Mutations in a nanobody designed against nucleoside 2-deoxyribosyltransferase

The target is nucleoside 2-deoxyribosyltransferase from Magnetospirillum sp. UT-4.

Target sequence: MGVGTTDWIGGVVKVAVIGSFKQHYPAVKDVIGVFRDAGLHVTSPAGSDLAVAEVDFVRFETDRAEYSDAEIQAVTLCNIFEADAIYVVAPGGYVGRTTCYEIGRIIQAGKPLYVSETIKDLPIQIPSSHVISAVELGIRFAANDVRAFTWDRGSVIADAEARLVVSA

Starting nanobody, numbered sequentially along the chain: QVQLQESGGGLVQPGGSLRLSCAASGDISSFYFLGWYRQSPGKQRELVATITKSGIIYHVYSVKGRFTISRENAKNAWYLQMNSLKPEDTGVYYCHAIPRSKRESWGQGTQVTVSS

All structures and binding effects described here are computational predictions, not measurements.

Round 1 tests T50N in CDR2 of the nanobody, where Thr50 rests against target Ile139. Predicted affinity decreases, and the starting design remains the current lead. Asn50 touches target Val135 instead. Binder Phe33, Leu47 and Ile56 pick up contacts, but Leu47 leaves target Ile139, and Phe33 and Ile98 both leave Ala142. A polar amide probably suits this nonpolar helix surface less well than threonine with its methyl group.

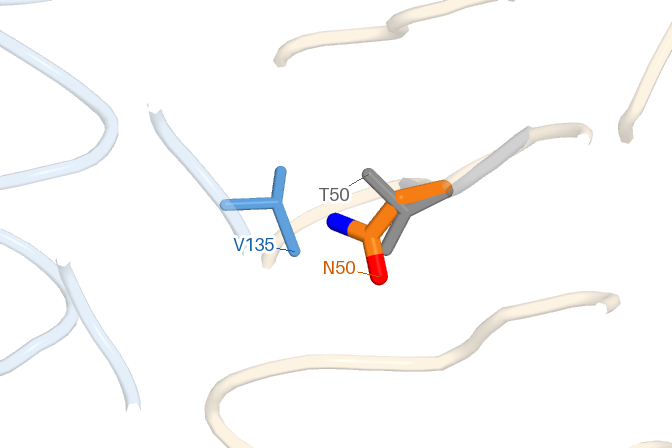
T50N near target Val135, with the old binder laid onto the new pose; in close-ups the old side chain is gray, the new one orange and target residues blue. Each close-up shows one of several predicted models, with close polar atoms joined by dashes; the discussion ignores those that don't recur across predictions.

Round 2 combines Y32N, I57M and K102R. Tyr32 in CDR1 lies against target Ala38, Gly39 and Ala142, Lys102 in CDR3 touches Ala142, and Ile57 has no stable contact. The variant underperforms in silico and is set aside. Asn32 meets target Asp37 and Ala38, hydrogen bonding to the Ala38 backbone, while neither Met57 nor Arg102 engages the target. Reduced coverage of Gly39 and Ala142 may outweigh the new bond.

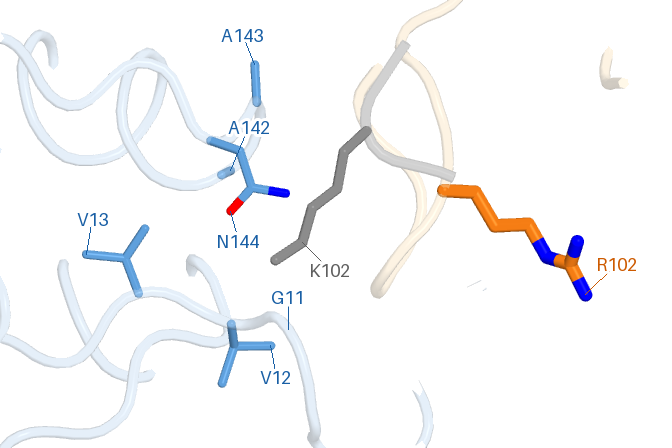
K102R with target residues Gly11 to Val13 and Ala142 to Asn144.

Round 3 introduces S54V, G55W and Y58F, all in CDR2. Ser54 hydrogen bonds to target Asp37 through both backbone and side chain, Gly55 grazes the same residue, and Tyr58 rests on Val135. Predicted binding is much weaker. No reliable pose emerges, so new contacts cannot be assigned. Valine cannot replace the serine hydroxyl, and tryptophan may strain a turn built around glycine, but these effects are not separated.

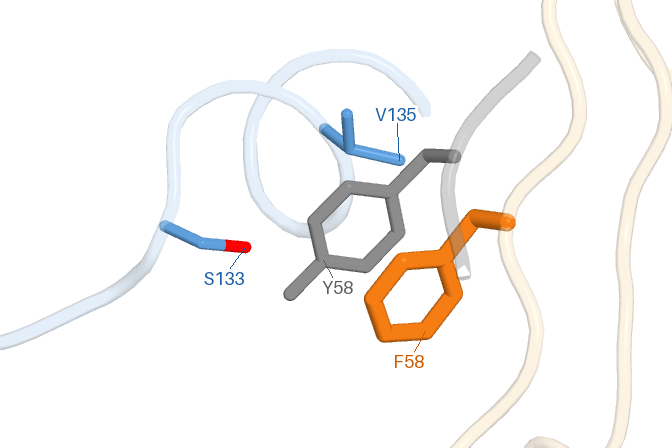
Y58F with target Ser133 and Val135.

In round 4, the mutations are T52I, K53L and G55F. Thr52 hydrogen bonds to target Asp37, which Lys53 and Gly55 only brush. The predicted effect is strongly negative, and the complex cannot be modelled with confidence. The combination removes a hydrogen bond donor and a positive charge beside a carboxylate, which plausibly leaves Asp37 poorly accommodated among hydrophobic groups.

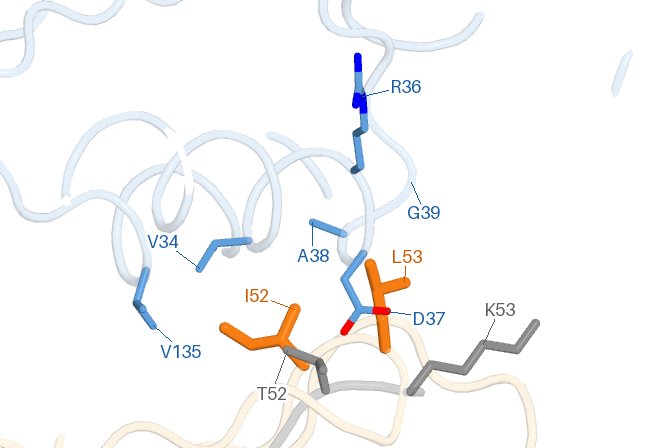
K53L and T52I laid onto the earlier design's pose, with target residues including Val34, Asp37 and Ala38.

Round 5 pairs F33Y with R100Y. Binder Phe33 nestles among target Ala38, Gly138, Ile139 and Ala142, whereas Arg100 in CDR3 has no lasting contact. The pair is predicted to bind far worse, and its position on the target is uncertain. An added hydroxyl may find neither room nor a partner in the nonpolar site around Phe33, although R100Y could also contribute.

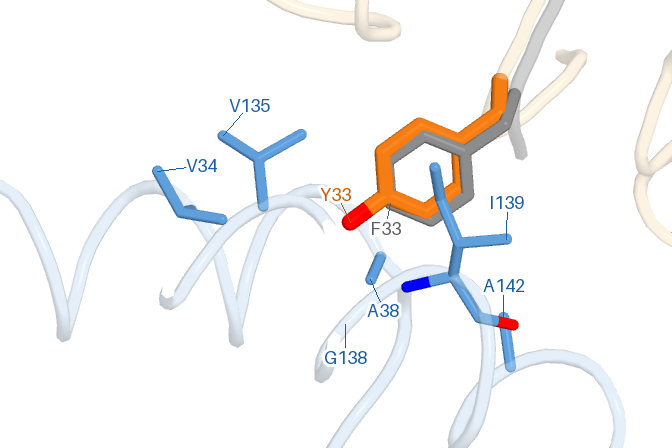
F33Y with target Val34, Ala38, Val135, Gly138, Ile139 and Ala142.

Round 6 makes K53E, I56L and I98Y. Lys53 lies at the edge of target Asp37, Ile56 sits on Val34, and Ile98 in CDR3 covers Ile139 and Ala142. Predicted affinity decreases. The nanobody shifts, with Glu53 off the target, Leu56 on target Gly33 and Val34, and Tyr98 retaining only Ile139. Binder Phe33 slides from Gly138 and Ala142 toward Val34 and Val135. Repulsion between Glu53 and Asp37, or the bulk of Tyr98, could drive the shift.

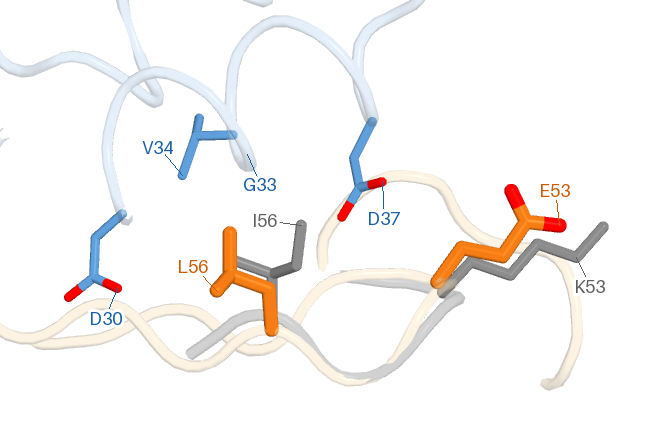
I56L and K53E with target Asp30, Gly33, Val34 and Asp37, the old binder laid onto the new pose.

Round 7 joins T50N to S54I and Y58I. The original residues contact target Ile139, Asp37 and Val135, respectively. This variant underperforms by a wide margin in silico and has no dependable pose. T50N is already unfavorable alone, and losing the Ser54 hydroxyl and the ring at position 58 may add to the cost.

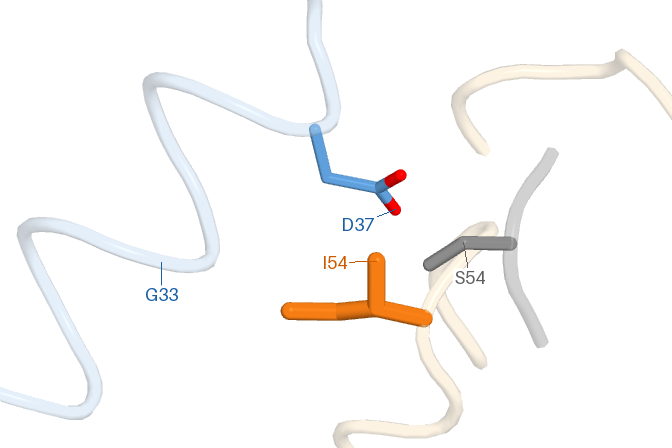
S54I with target Gly33 and Asp37.

Round 8 applies F33D, G55M and Y58H. Phe33 spans the target helices carrying Ala38 and Ile139, Gly55 skims Asp37, and Tyr58 leans on Val135. Predicted binding is far weaker, so the starting design is still the current lead. No trustworthy complex is obtained. Placing a charged aspartate in the nonpolar site of Phe33 is a likely cause, though the other mutations may share responsibility.

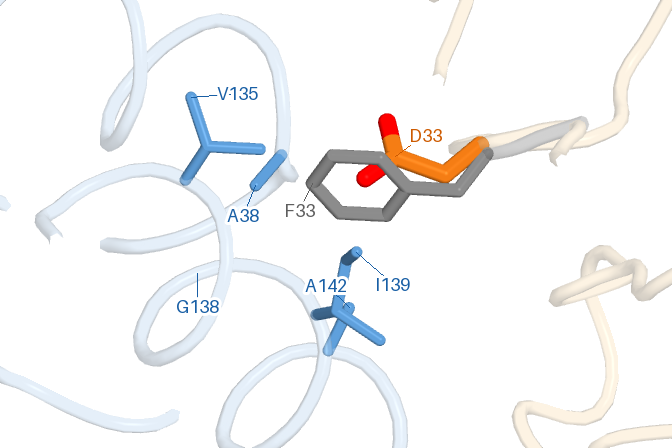
F33D laid onto the earlier design's pose, with target Ala38, Val135, Gly138, Ile139 and Ala142.

Round 9 brings together Y32R, I56F and E104Q. Tyr32 touches target Ala38, Gly39 and Ala142, Ile56 touches Val34, and Glu104 in CDR3 makes no regular contact. Predicted affinity increases, and all three mutations pass into the current lead. Arg32 lies along target Asp37 and Ala38 and hydrogen bonds to the Ala38 backbone. Phe56 spreads across target Asp30, Gly33 and Val34, while Gln104 stays clear. Binder Thr50 gains Val135, and Phe33 and Lys102 lose Ala142. Asn32 forms the same backbone bond in round 2, so that bond alone is an unlikely explanation. Broader packing by Phe56 or a more positive charge facing acidic target residues may help.

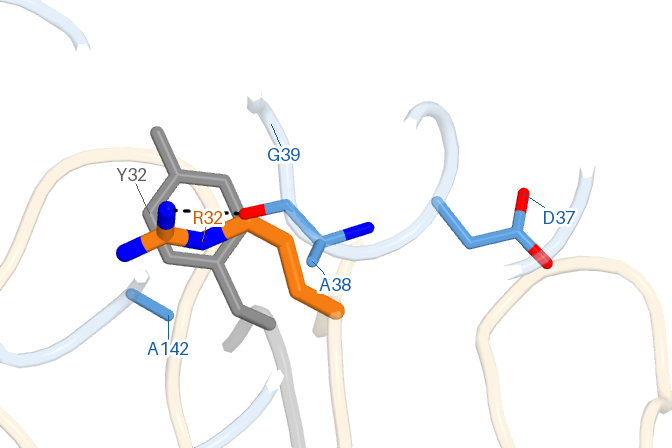
Y32R with target Asp37, Ala38, Gly39 and Ala142.

Round 10 tests Y58F alone. In the current lead, Tyr58 contacts target Ser133 and Val135. Predicted binding is essentially unchanged, and the mutation is not kept. Phe58 preserves both contacts and also reaches target Glu136. The tyrosine hydroxyl thus appears dispensable, which points to S54V or G55W as the source of the loss in round 3.

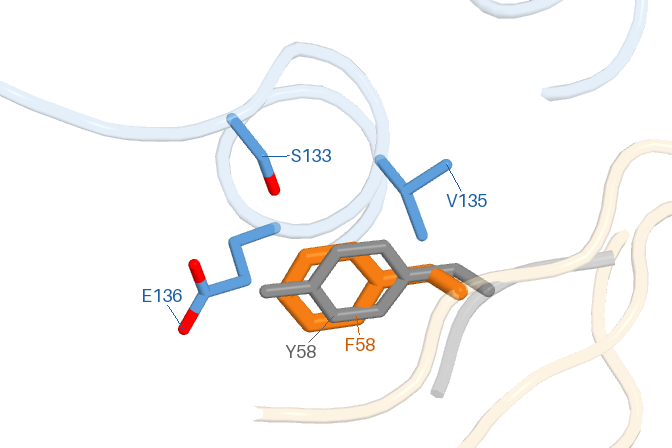
Y58F with target Ser133, Val135 and Glu136.

Round 11 couples F33G with T50L. Phe33 now contacts target Ala38, Gly138 and Ile139, and Thr50 contacts Val135 and Ile139. The predicted effect is sharply negative, with no well-defined binding pose. Removing the phenyl ring probably leaves a gap in the hydrophobic center that a larger residue at position 50 cannot fill, and the leucine may itself crowd the interface.

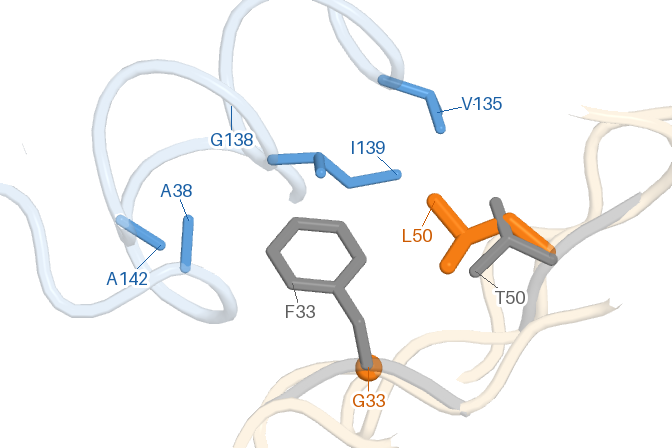
F33G and T50L laid onto the earlier design's pose, with target Ala38, Val135, Gly138, Ile139 and Ala142.

Round 12 comprises T50R, T52N and I98L. Thr50 sits on target Val135 and Ile139, Thr52 hydrogen bonds to Asp37, and Ile98 meets Ile139 and Ala142. The variant is predicted to bind much worse and cannot be placed reliably. A long, charged arginine seems ill suited to the nonpolar surroundings of position 50, and asparagine may not reproduce the geometry of the Thr52 bond. The part played by I98L is unresolved.

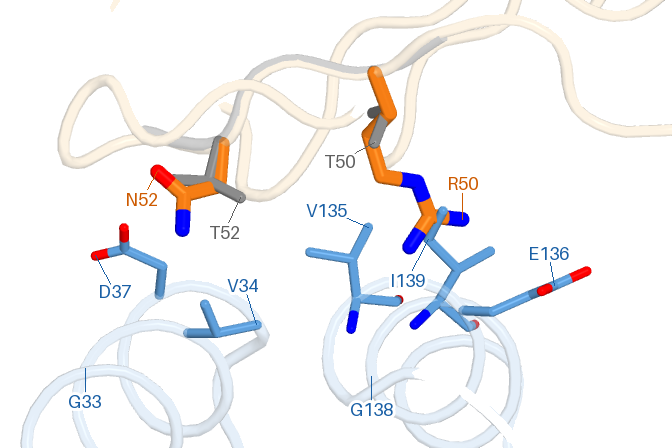
T50R and T52N laid onto the earlier design's pose, with target residues including Val34, Asp37, Val135 and Ile139.

Round 13 combines Y58W and K102R. Tyr58 rests on target Ser133 and Val135, while Lys102 at this stage has no persistent contact. The pair outperforms the current lead in silico and replaces it. Trp58 lies on Val135, and Arg102 touches Ala142 and hydrogen bonds to the backbones of target Gly39 and Ala142. Binder Phe33 gains Val34, Phe56 trades target Gly33 for Val135, and Arg32 loses its bond to Ala38. The guanidinium group may help by linking exposed carbonyls near the helix ends. Arg102 makes no such bonds in round 2, so any benefit seems to depend on context.

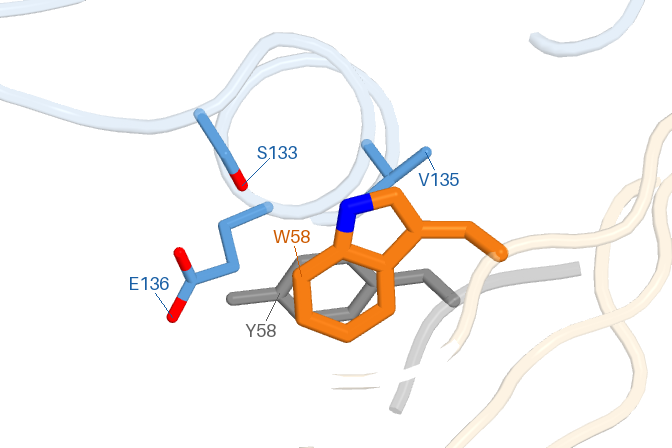
Y58W with target Ser133, Val135 and Glu136.

Round 14 examines S30N, K53R and F56I. Binder Ser30 has no steady partner, Lys53 is in marginal contact with target Asp37, and Phe56 covers target Asp30, Val34 and Val135. Predicted affinity stays about level, and the current lead is retained. Arg53 forms a salt bridge with Asp37, Ile56 touches target Gly33 and Val34, and Asn30 remains unengaged. The salt bridge may offset reduced packing, or neither change may matter much.

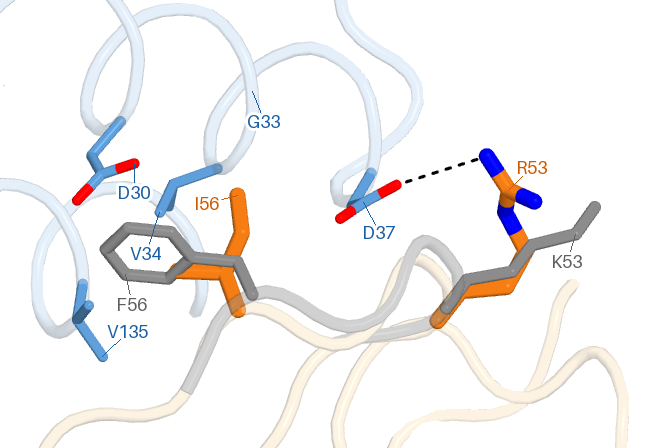
F56I and K53R with target Asp30, Gly33, Val34, Asp37 and Val135.

Round 15 tests T52I on its own. Thr52 both presses against target Asp37 and hydrogen bonds to it. Predicted affinity decreases steeply, and the mutation is discarded. Ile52 touches target Val34 and Asp37 but has no hydroxyl to donate a bond, and the neighboring backbone bond from Ser54 to Asp37 also disappears. Binder Phe33 loses Val34, and Thr50 moves from Val135 to Ile139. Thr52 therefore appears to organize the polar grip on Asp37, and its replacement could by itself explain round 4.

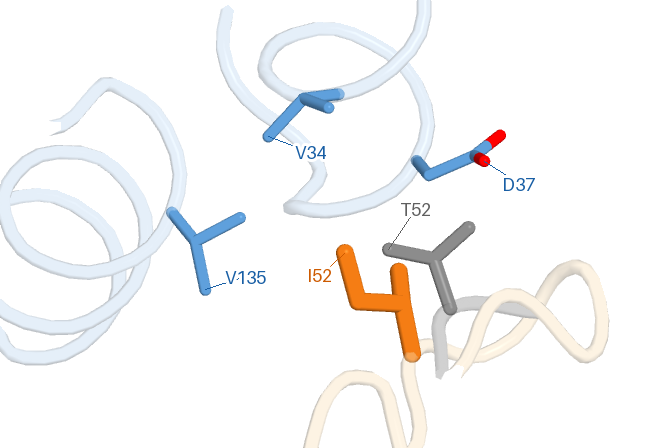
T52I with target Val34, Asp37 and Val135.

Round 16 introduces F56I, W58Y and R100A. Phe56 contacts target Asp30, Val34 and Val135, Trp58 contacts Val135, and Arg100 has no stable partner. The predicted effect is neutral, and none is adopted. Ile56 settles on target Gly33 and Val34, Tyr58 keeps Val135, and Ala100 stays off the target. Positions 56 and 58 seem tolerant of these exchanges, which hints that K102R contributes more than Y58W in round 13.

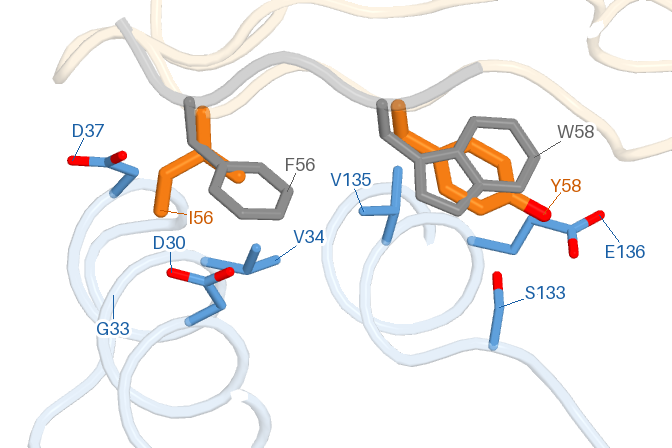
F56I and W58Y with target residues including Asp30, Val34, Ser133 and Val135.

Round 17 makes the single mutation I98V, at a CDR3 residue that touches target Ile139 and Ala142. Predicted binding is stronger, and the variant becomes the current lead. Val98 keeps only Ile139. Binder His96 now reaches Ile139 as Leu47 leaves it, and Phe33 gains target Val135. The slightly smaller side chain may let its neighbors settle more closely, a reading compatible with the losses seen in variants carrying tyrosine or leucine here.

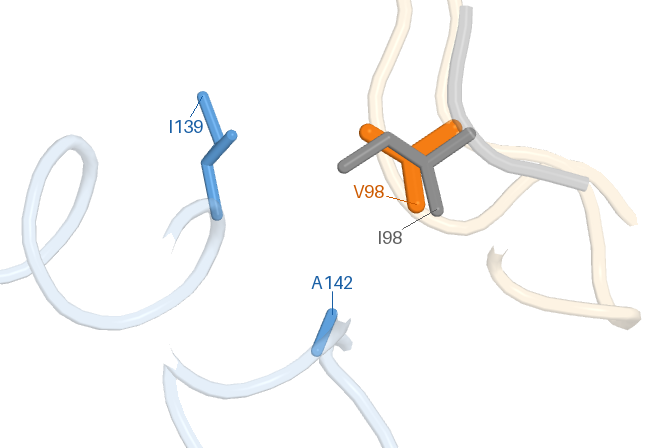
I98V with target Ile139 and Ala142.

The best design overall is the round 17 variant, which carries Y32R, I56F, Y58W, I98V, K102R and E104Q. It is predicted to bind far better than the starting nanobody, and its interface is modelled with confidence.

Final sequence: QVQLQESGGGLVQPGGSLRLSCAASGDISSFRFLGWYRQSPGKQRELVATITKSGFIWHVYSVKGRFTISRENAKNAWYLQMNSLKPEDTGVYYCHAVPRSRRQSWGQGTQVTVSS

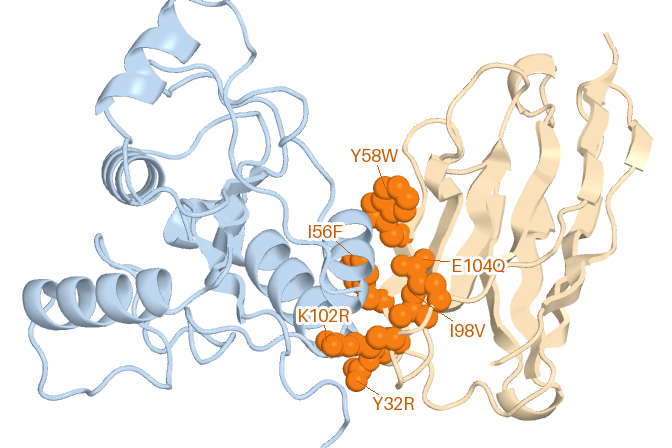
The final complex, with the target in pale blue, the binder in pale orange and side chains that differ from the start as orange spheres.

The predictions favor a binder that covers the nonpolar face of two target helices, formed by Val34, Ala38, Val135, Gly138 and Ile139, while satisfying Asp37 beside it. Binder Phe33 fills the center, supported by compact residues at Thr50 and Val98, with framework Leu47 against target Val135 and Glu136. Thr52 and Ser54 supply small hydroxyl side chains and a backbone donor for Asp37, and Thr52 has the clearest individual evidence. At the rim, the favored designs have phenylalanine or isoleucine at position 56 and an aromatic ring at 58. Arginines at 32 and 102 can reach target backbone groups, at Asp37 and Ala142 in the final model, although neither is tested alone.

The predictions disfavor a hydrophobic replacement for Thr52 and an amide at position 50. Less certainly, since the evidence comes from combined mutations, they also argue against replacing Phe33, Ser54 or Gly55, enlarging positions 50 or 98, and placing a negative charge at position 53 next to target Asp37.